Designing a nanobody against a DtxR family repressor

An arginine on a target helix stands beside a patch of leucines, offering a binder a positive charge and a nonpolar surface side by side. The target is a DtxR family iron-dependent repressor from Natronococcus, possibly just one domain of it, and the binder is a nanobody. Every structure and binding effect here comes from a computational prediction, with no laboratory test behind it.

Target sequence: MTTVAMEDYLKAIYHGQQETDGRVQTSAVAAHLGVSLPSVSAMFRRLEHRGLVEHQKYRGVTLTAEGQQIAVETVRHCLLLEAYLTKFLDHPDQAAHKEADQLEHHISEKFAEQIRDALDDQ

Starting nanobody: QVQLQESGGGLVQPGGSLRLSCAASGSISSFDILGWYRQAPGKQRELVAAILSSGSTGYADSVKGRFTISRDNAKNTVYLQMNSLKPEDTAVYYCTADNWDQGIRYWGQGTQVTVSS

Backbone model:
């Protein structure tokens, strides 16, 4: 079971990989999340112990297939929630993104697919 | 990787119109949502308009009735027609394209729109 904090880190690593050669440094994640370098290093070790990242001593970390799946799923939930809140619930656009970021960790894949279906039925 | 490039920004008087274009390096028909965001100085980036793959559209309350998002899949281009422009619309406008399966939102570099007398 992954925590909210783990999923936020996996998202940050996934984002960083899109801007690099696939390796993400501790400093980049620390800057992105606004947390200390020791906190990032500790979380990288926990993620590696769970098989979600591979530590590259002089090259940062990369996501494993499982780590990437969790990151992609979390971002997918956010994008679907944002679209739904904007389209169906008349949320202010800034609030829709903020709420989607909070809820992304807490919905099931079945619920996410129901959202996708509702958006497609328009 | 997909690259997005905005164009059509500029200086316009209040009440004027502009049409923004966003050219994609790949097929836009493969994305789940295409959108426009804007960021005014000192403010957070906000969604302005979105068009789903189904053709359904959504707009921020502040632009409803004045802005129209559209797309031309053959040209791989997304448009934002902006009418009745107000000084409050002054911002950098960014095009986006979302791939839900890959969990990614692509962003353009932005184009400046300035509404001033």
């Amino acid at each position: 079971m992954t925590t909210v904090a783990m999923e936020d880190y996996l998202k940050a690593i996934y984002h960083g990989q899109q801007e690099t050669d696939g390796r993400v440094q501790t400093s980049a994640v620390a800057a992105h999340l606004g947390v200390s370098l020791p906190s990032v290093s500790a979380m990288f070790r926990r993620l590696e112990h769970r098989g979600l990242v591979e530590h590259q001593k002089y090259r940062g970390v990369t996501l494993t297939a499982e780590g990437q799946q969790i990151a992609v799923e979390t971002v997918r939930h956010c994008l679907l929630l944002e679209a739904y809140l904007t389209k169906f619930l008349d949320h202010p656009d800034q609030a829709a993104h903020k709420e989607a970021d909070q809820l992304e960790h807490h919905i099931s894949e079945k619920f996410a697919e129901q959202i996708r279906d509702a958006l497609d039925d328009q | 990787q997909v690259q997005l490039q905005e164009s059509g920004g500029g200086l316009v008087q209040p009440g004027g119109s502009l049409r923004l274009s966003c050219a994609a390096s790949g097929s836009i028909s493969s994305f789940d949502i295409l959108g426009w965001y804007r960021q005014a100085p000192g403010k957070q980036r906000e969604l302005v308009a979105a068009i789903l793959s189904s053709g359904s559209t959504g707009y921020a309350d502040s632009v409803k009735g004045r802005f129209t998002i559209s797309r031309d899949n053959a040209k791989n281009t997304v448009y934002l027609q902006m009418n009745s422009l107000k000084p409050e619309d002054t911002a950098v406008y960014y095009c986006t394209a979302d791939n839900w399966d890959q969990g990614i939102r692509y962003w353009g570099q932005g184009t400046q729109v300035t509404v001033s007398s």

Residues are numbered sequentially along each chain, not by an antibody scheme. The arginine is the target's Arg116, and in the starting model it forms salt bridges with the binder's Asp32 in CDR1 and Asp101 in CDR3. The binder's Trp100 lies against it and against target Leu79, Leu80 and Leu119, while binder Arg105 pairs with target Glu82. Each mutant is made from, and compared with, the parent sequence, meaning the best design so far. All substitutions are in the binder.

1. Put plainly, does Gly58Tyr help or harm binding? It is predicted to help greatly. This CDR2 glycine has no steady contact with the target, whereas tyrosine rests against target Thr86, which the binder's framework Leu47 no longer covers. The ring probably supplies contact surface that glycine cannot. This mutant becomes the parent sequence.

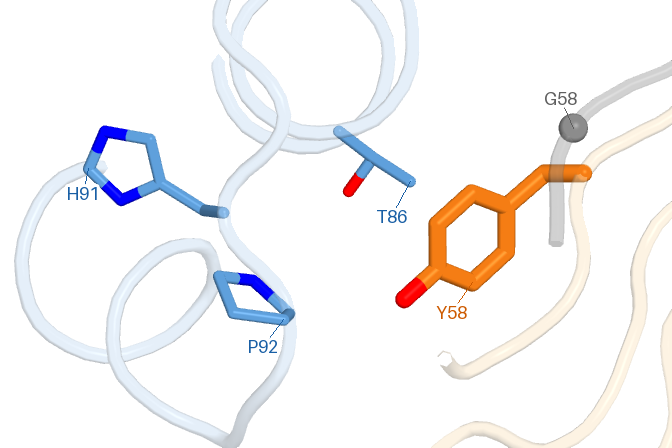
Gly58Tyr near target Thr86, His91 and Pro92, with the old side chain in gray, the new one in orange and target residues in blue. Each close-up shows one of several predicted models, with close polar atoms joined by dashes; the description keeps to bonds found in a majority of the models.

2. Following Gln102Phe, how does the binder compare with its parent? It is predicted to bind far worse. Gln102 in CDR3 makes a backbone hydrogen bond with target Tyr14, but with phenylalanine the model cannot place the binder reliably. A rigid, nonpolar ring may fit poorly where the flexible glutamine sits, though no dependable contacts confirm this. Gln102 stays.

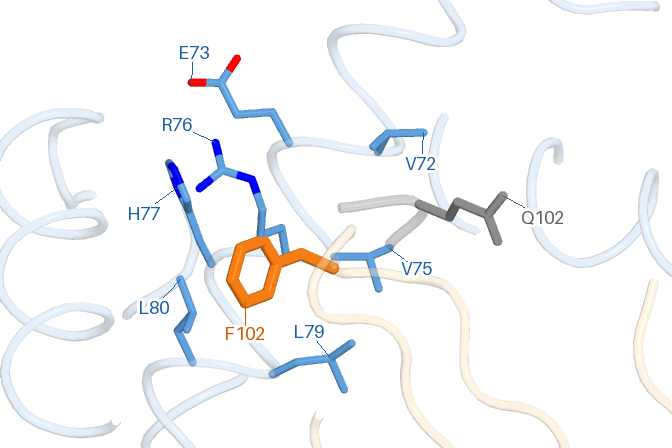
Gln102Phe laid onto the parent's pose, near target Val72, Val75, Arg76 and Leu79.

3. What is the verdict on Ser56Ile + Asp98Ser + Asp101Ile? Very unfavourable, with much weaker predicted binding. In the parent, CDR2 Ser56 hydrogen-bonds to target Lys87, while in CDR3 Asp98 grazes Leu79 and Asp101 pairs with Arg116. The mutant docks differently: Ile56 brushes target Val72, Ser98 brushes Glu82 and His97, and Ile101 lies against His15 and His32. Losing polar anchors may unseat the binder, but no single substitution can be blamed. None is kept.

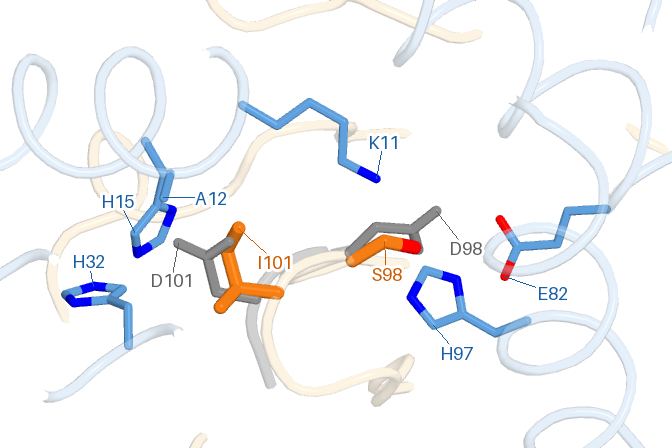
Asp98Ser and Asp101Ile, with the old binder laid onto the new pose, near target His15, His32, Glu82 and His97.

4. Is binding enhanced by Ser56Gly? No, it is predicted to be essentially unaltered. The hydrogen bond to target Lys87 disappears and glycine only skims Gln122, while the binder's Ser54 gains contact with target Asp120. The bond seems dispensable, or its loss is offset by the new contact. The parent keeps Ser56.

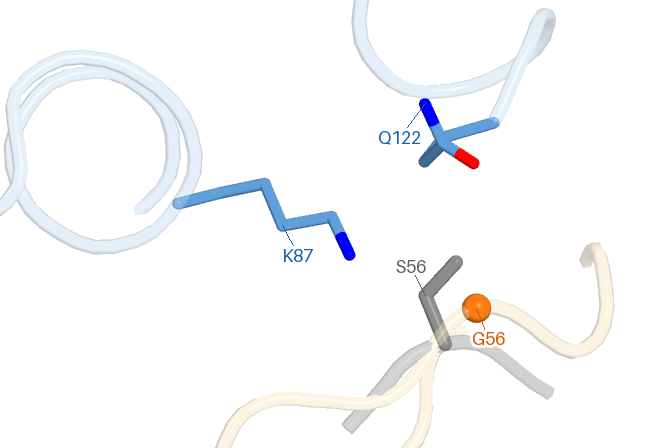
Ser56Gly beside target Lys87 and Gln122.

5. Does Ser56Tyr help or harm? It harms predicted binding severely. Tyrosine replaces the small hydrogen-bond partner of target Lys87, and no dependable binding arrangement emerges. Since glycine is tolerated here, the added bulk is a likelier cause than the missing bond. Serine remains.

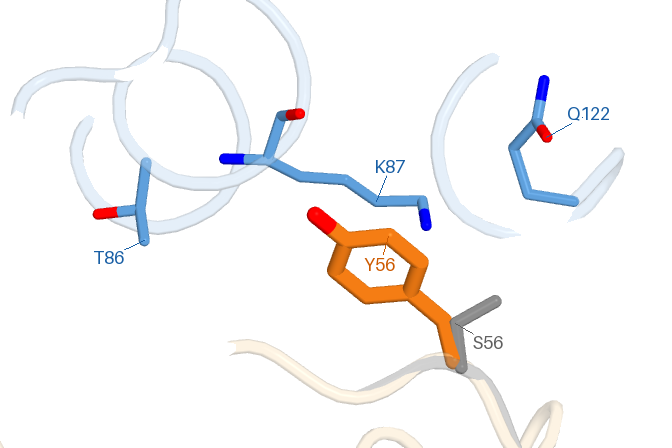
Ser56Tyr laid onto the parent's pose, near target Thr86, Lys87 and Gln122.

6. How does the binder fare after Asp101Tyr? It is expected to bind far worse than the parent. A large neutral ring replaces the aspartate that pairs with target Arg116, and the binder's placement becomes uncertain. Either the lost charge or the extra size could be responsible. The substitution is discarded.

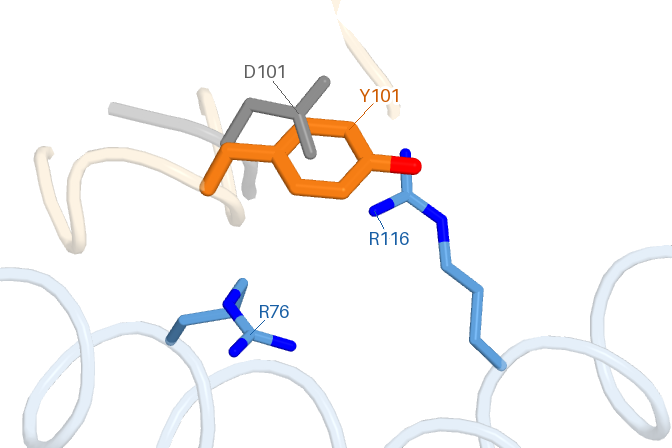
Asp101Tyr laid onto the parent's pose, near target Arg76 and Arg116.

7. What is the verdict on Leu52Tyr? Favourable: predicted binding improves. In the parent, this CDR2 leucine makes only glancing contact with target Leu119, whereas tyrosine settles against Lys87. An aromatic face suits the long hydrocarbon stem of a lysine, which may explain the gain. The binder's Ser56 also gains a hydrogen bond to the backbone of target Gln122, although binder Asp32 now lies near the like-charged target Asp120. Tyr52 joins Tyr58 in the parent sequence.

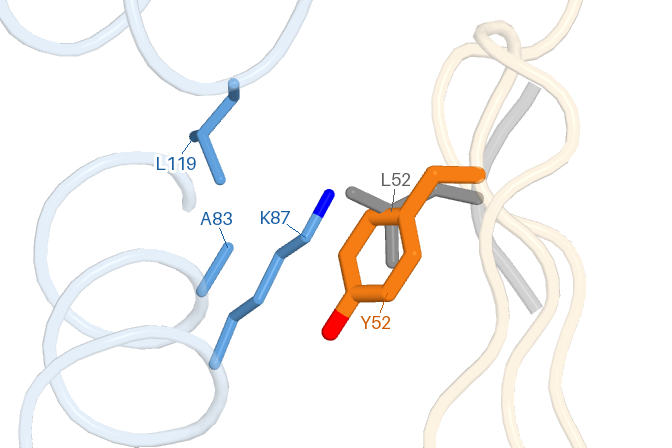
Leu52Tyr among target Ala83, Lys87 and Leu119.

8. Does Asp101Gly enhance binding? No, predicted binding is sharply diminished. The side chain that pairs with target Arg116 is gone, and the model finds no convincing position for the binder. Glycine adds no bulk, so crowding cannot be the whole story at this position. Lost negative charge is the likelier common cause, perhaps compounded here by a looser loop. Asp101 stays.

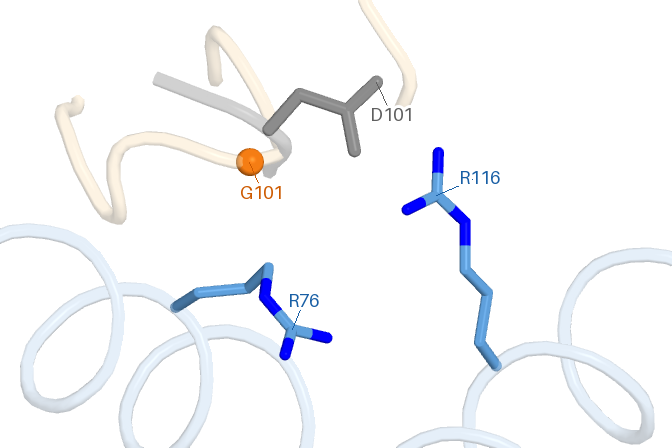
Asp101Gly laid onto the parent's pose, near target Arg76 and Arg116.

9. Is Ser53Lys a help or a harm? Neither, really, according to the prediction. This CDR2 serine just reaches target Asp120, so a lysine might seem well placed for a salt bridge. Yet it makes no lasting contact with the target. An opposite charge nearby does not guarantee a pairing, and the parent sequence is unchanged.

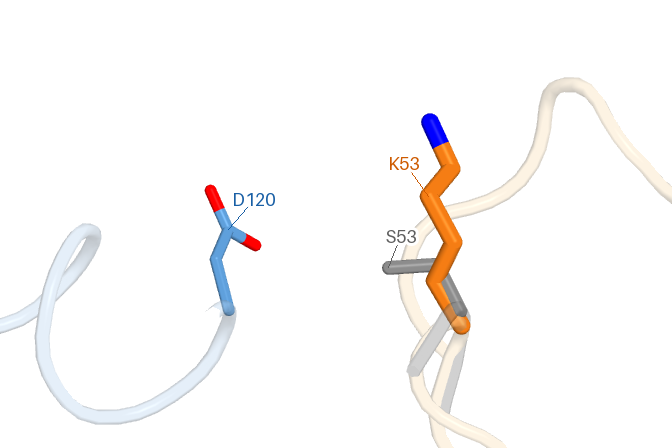
Ser53Lys near target Asp120.

10. Following Gly103Lys, how does the binder compare with its parent? Its computed binding is far worse. Gly103 in CDR3 lightly touches target Tyr14, Val72, Val75, Arg76 and Leu79, while the lysine mutant cannot be placed with any certainty. A long side chain probably lacks room there, and its positive charge would be a poor neighbour for Arg76. Glycine is retained.

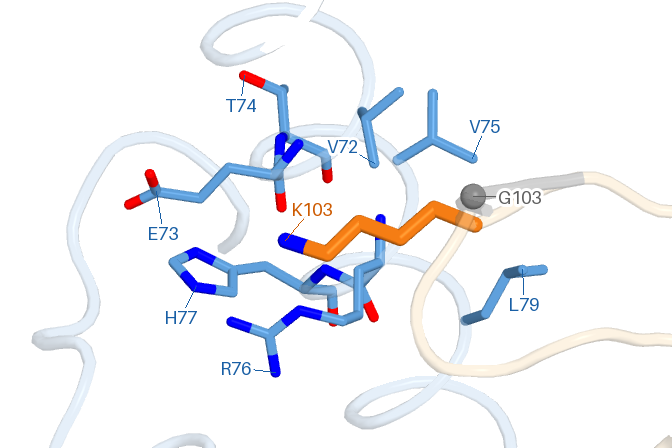
Gly103Lys laid onto the parent's pose, near target Val72, Val75, Arg76 and Leu79.

11. What is the verdict on Ser53Lys + Tyr58Lys + Trp100Phe? Favourable, with better predicted binding. Lys58 trades tyrosine's contact with target Thr86 for contact with Lys87 and a salt bridge to Asp90. In CDR3, Phe100 keeps tryptophan's contacts with target Leu79, Leu80, Arg116 and Leu119 but gives up Arg76. Lys53 leaves serine's light contact with Asp120 and sits near the like-charged Arg116. The hydrogen bond to Lys87 also passes from binder Ser56 to Ser54. The new salt bridge is a plausible contributor, and Ser53Lys alone is neutral, but no one substitution can take the credit. All three enter the parent sequence.

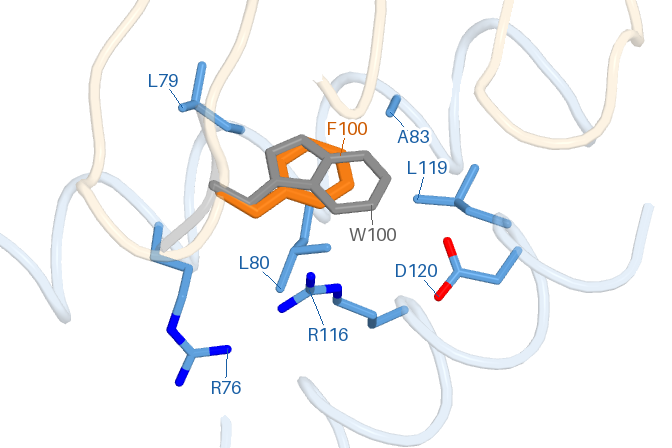
Trp100Phe among target Arg76, Leu79, Leu80, Arg116 and Leu119.

12. Is binding enhanced by Asp101Trp? No, it is predicted to fall steeply. The salt bridge to target Arg116 is removed, and the model again fails to settle on a complex. Aromatic rings can stack against arginine, but here neither tryptophan nor tyrosine appears able to stand in for a negative charge. The parent keeps its aspartate.

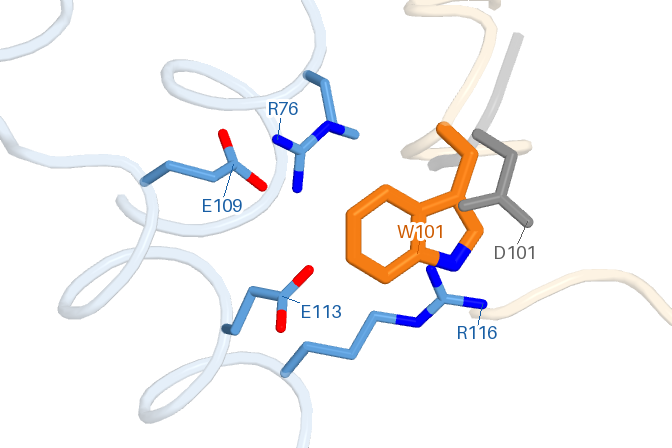
Asp101Trp laid onto the parent's pose, near target Arg76, Glu109, Glu113 and Arg116.

13. Does Asn99Ile help or harm? Neither, as modelled binding is about the same. At this CDR3 position, asparagine and isoleucine alike only graze target Leu79, so the added nonpolar surface seems to find little to cover. Elsewhere, binder Ser54 loses its hydrogen bond to target Lys87 and binder Lys58 loses contact with the same residue, at no evident net cost. Asn99 stays.

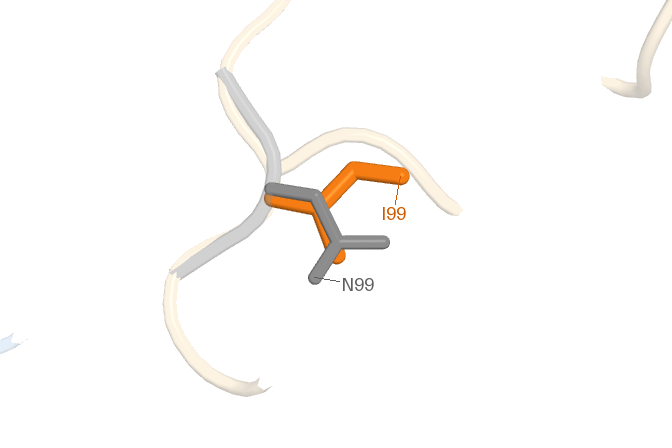
Asn99Ile, with no target residue close enough to be drawn.

14. How does the Gly103Ile mutant compare with the parent? It is predicted to bind far worse. Isoleucine might seem a good match for the target's Val72, Val75 and Leu79, which glycine skims, but the binder's position becomes unreliable. Because a nonpolar side chain fares as poorly as a charged one, limited room or a need for glycine's backbone flexibility is the likely explanation. The mutant is set aside.

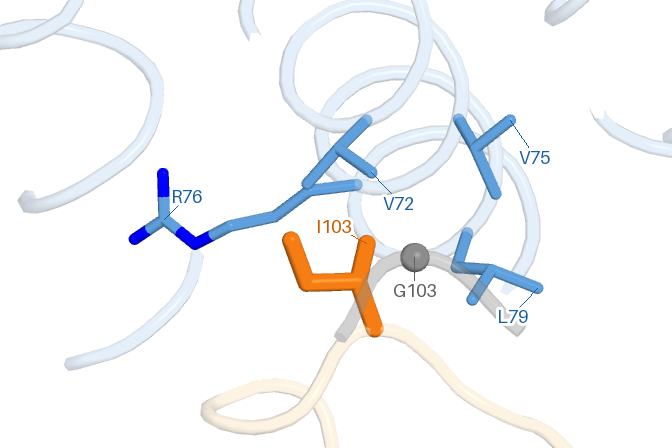
Gly103Ile near target Val72, Val75, Arg76 and Leu79.

15. What is the verdict on Gly103Ala? Unfavourable, with weaker predicted binding, though the loss is smaller than with lysine or isoleucine. Alanine turns glycine's light touch into firmer contact with target Val72, Val75 and Arg76. The binder's framework Gln44 gains a hydrogen bond to target Gln94, but binder Ile104 loses contact with target Gln18. Even a methyl group may nudge the loop out of place, so closer contact at one position need not improve the whole. Gly103 remains.

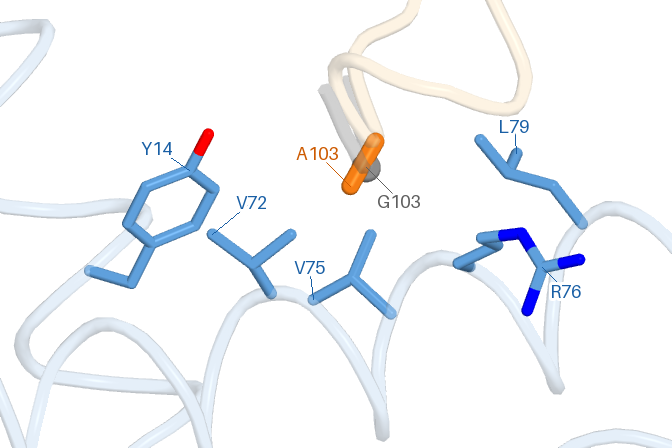
Gly103Ala among target Tyr14, Val72, Val75, Arg76 and Leu79.

16. Does Asp101Glu enhance binding? No, the prediction is essentially unaltered. The longer glutamate loses the salt bridge to target Arg116 and only brushes Val72 and Arg76. Yet it is tolerated where the uncharged replacements are not, which suggests that negative charge near these two arginines matters more than one exact pairing. With nothing gained, Asp101 stays.

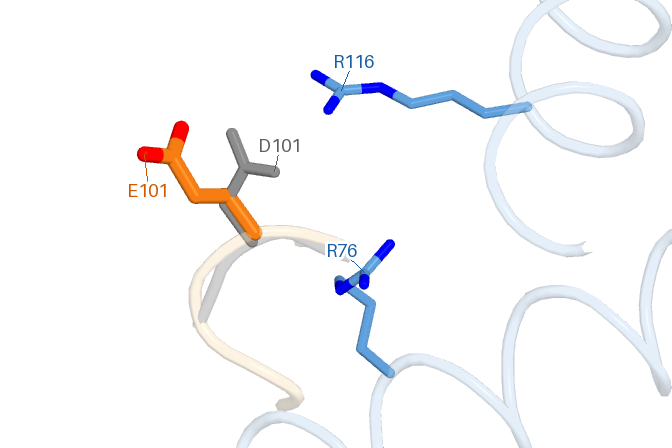
Asp101Glu near target Arg76 and Arg116.

17. Put plainly, does Asp32Glu help or harm? It is predicted to harm binding. Glutamate keeps this CDR1 position's salt bridge with target Arg116 and escapes the like charge of Asp120, and binder Lys53 is no longer close to Arg116. Those changes look helpful, but binder Phe100 also loses contact with Arg116. The longer side chain may draw the arginine away from the ring. The parent keeps Asp32.

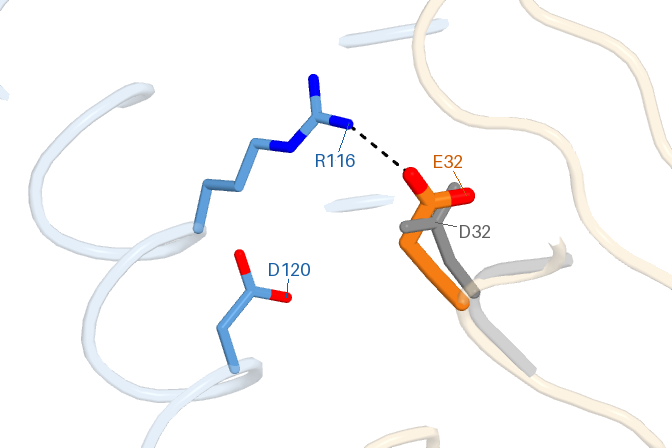
Asp32Glu near target Arg116 and Asp120.

The best design overall is mutant 11, which differs from the start by Leu52Tyr + Ser53Lys + Gly58Lys + Trp100Phe. It is predicted to bind far better than the starting nanobody, and its interface is modelled with confidence.

Final nanobody: QVQLQESGGGLVQPGGSLRLSCAASGSISSFDILGWYRQAPGKQRELVAAIYKSGSTKYADSVKGRFTISRDNAKNTVYLQMNSLKPEDTAVYYCTADNFDQGIRYWGQGTQVTVSS

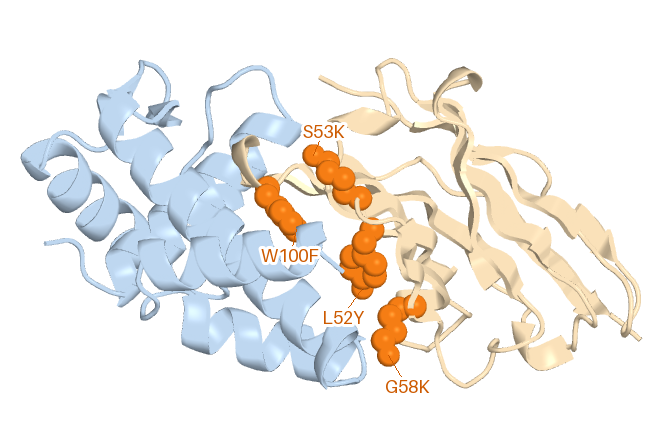
The whole final complex, with the target in pale blue, the binder in pale orange and side chains that differ from the start as orange spheres.

What does this target want from a binder? Around target Arg116, the predictions favor negative charge: aspartate at binder position 32, and aspartate or glutamate at 101. Next to these, an aromatic ring at 100, phenylalanine in the best design, covers target Leu79, Leu80 and Leu119 and lies against Arg116. The rest of CDR3 does best with Gln102 and Gly103, while Ile104 meets target Gln18 and Arg105 pairs with target Glu82.

In CDR2, the predictions favor tyrosine at 52, against target Lys87 and Leu119, and a small residue at 56. Position 58 benefits from a side chain that reaches the target, either tyrosine against Thr86 or, alongside the accompanying substitutions, lysine paired with Asp90. Positions 53 and 99 seem indifferent to the single substitutions tried. The models argue against uncharged residues at 101, any of the tested side chains in place of Gly103, large rings at 56 or 102, and lengthening the acid at 32.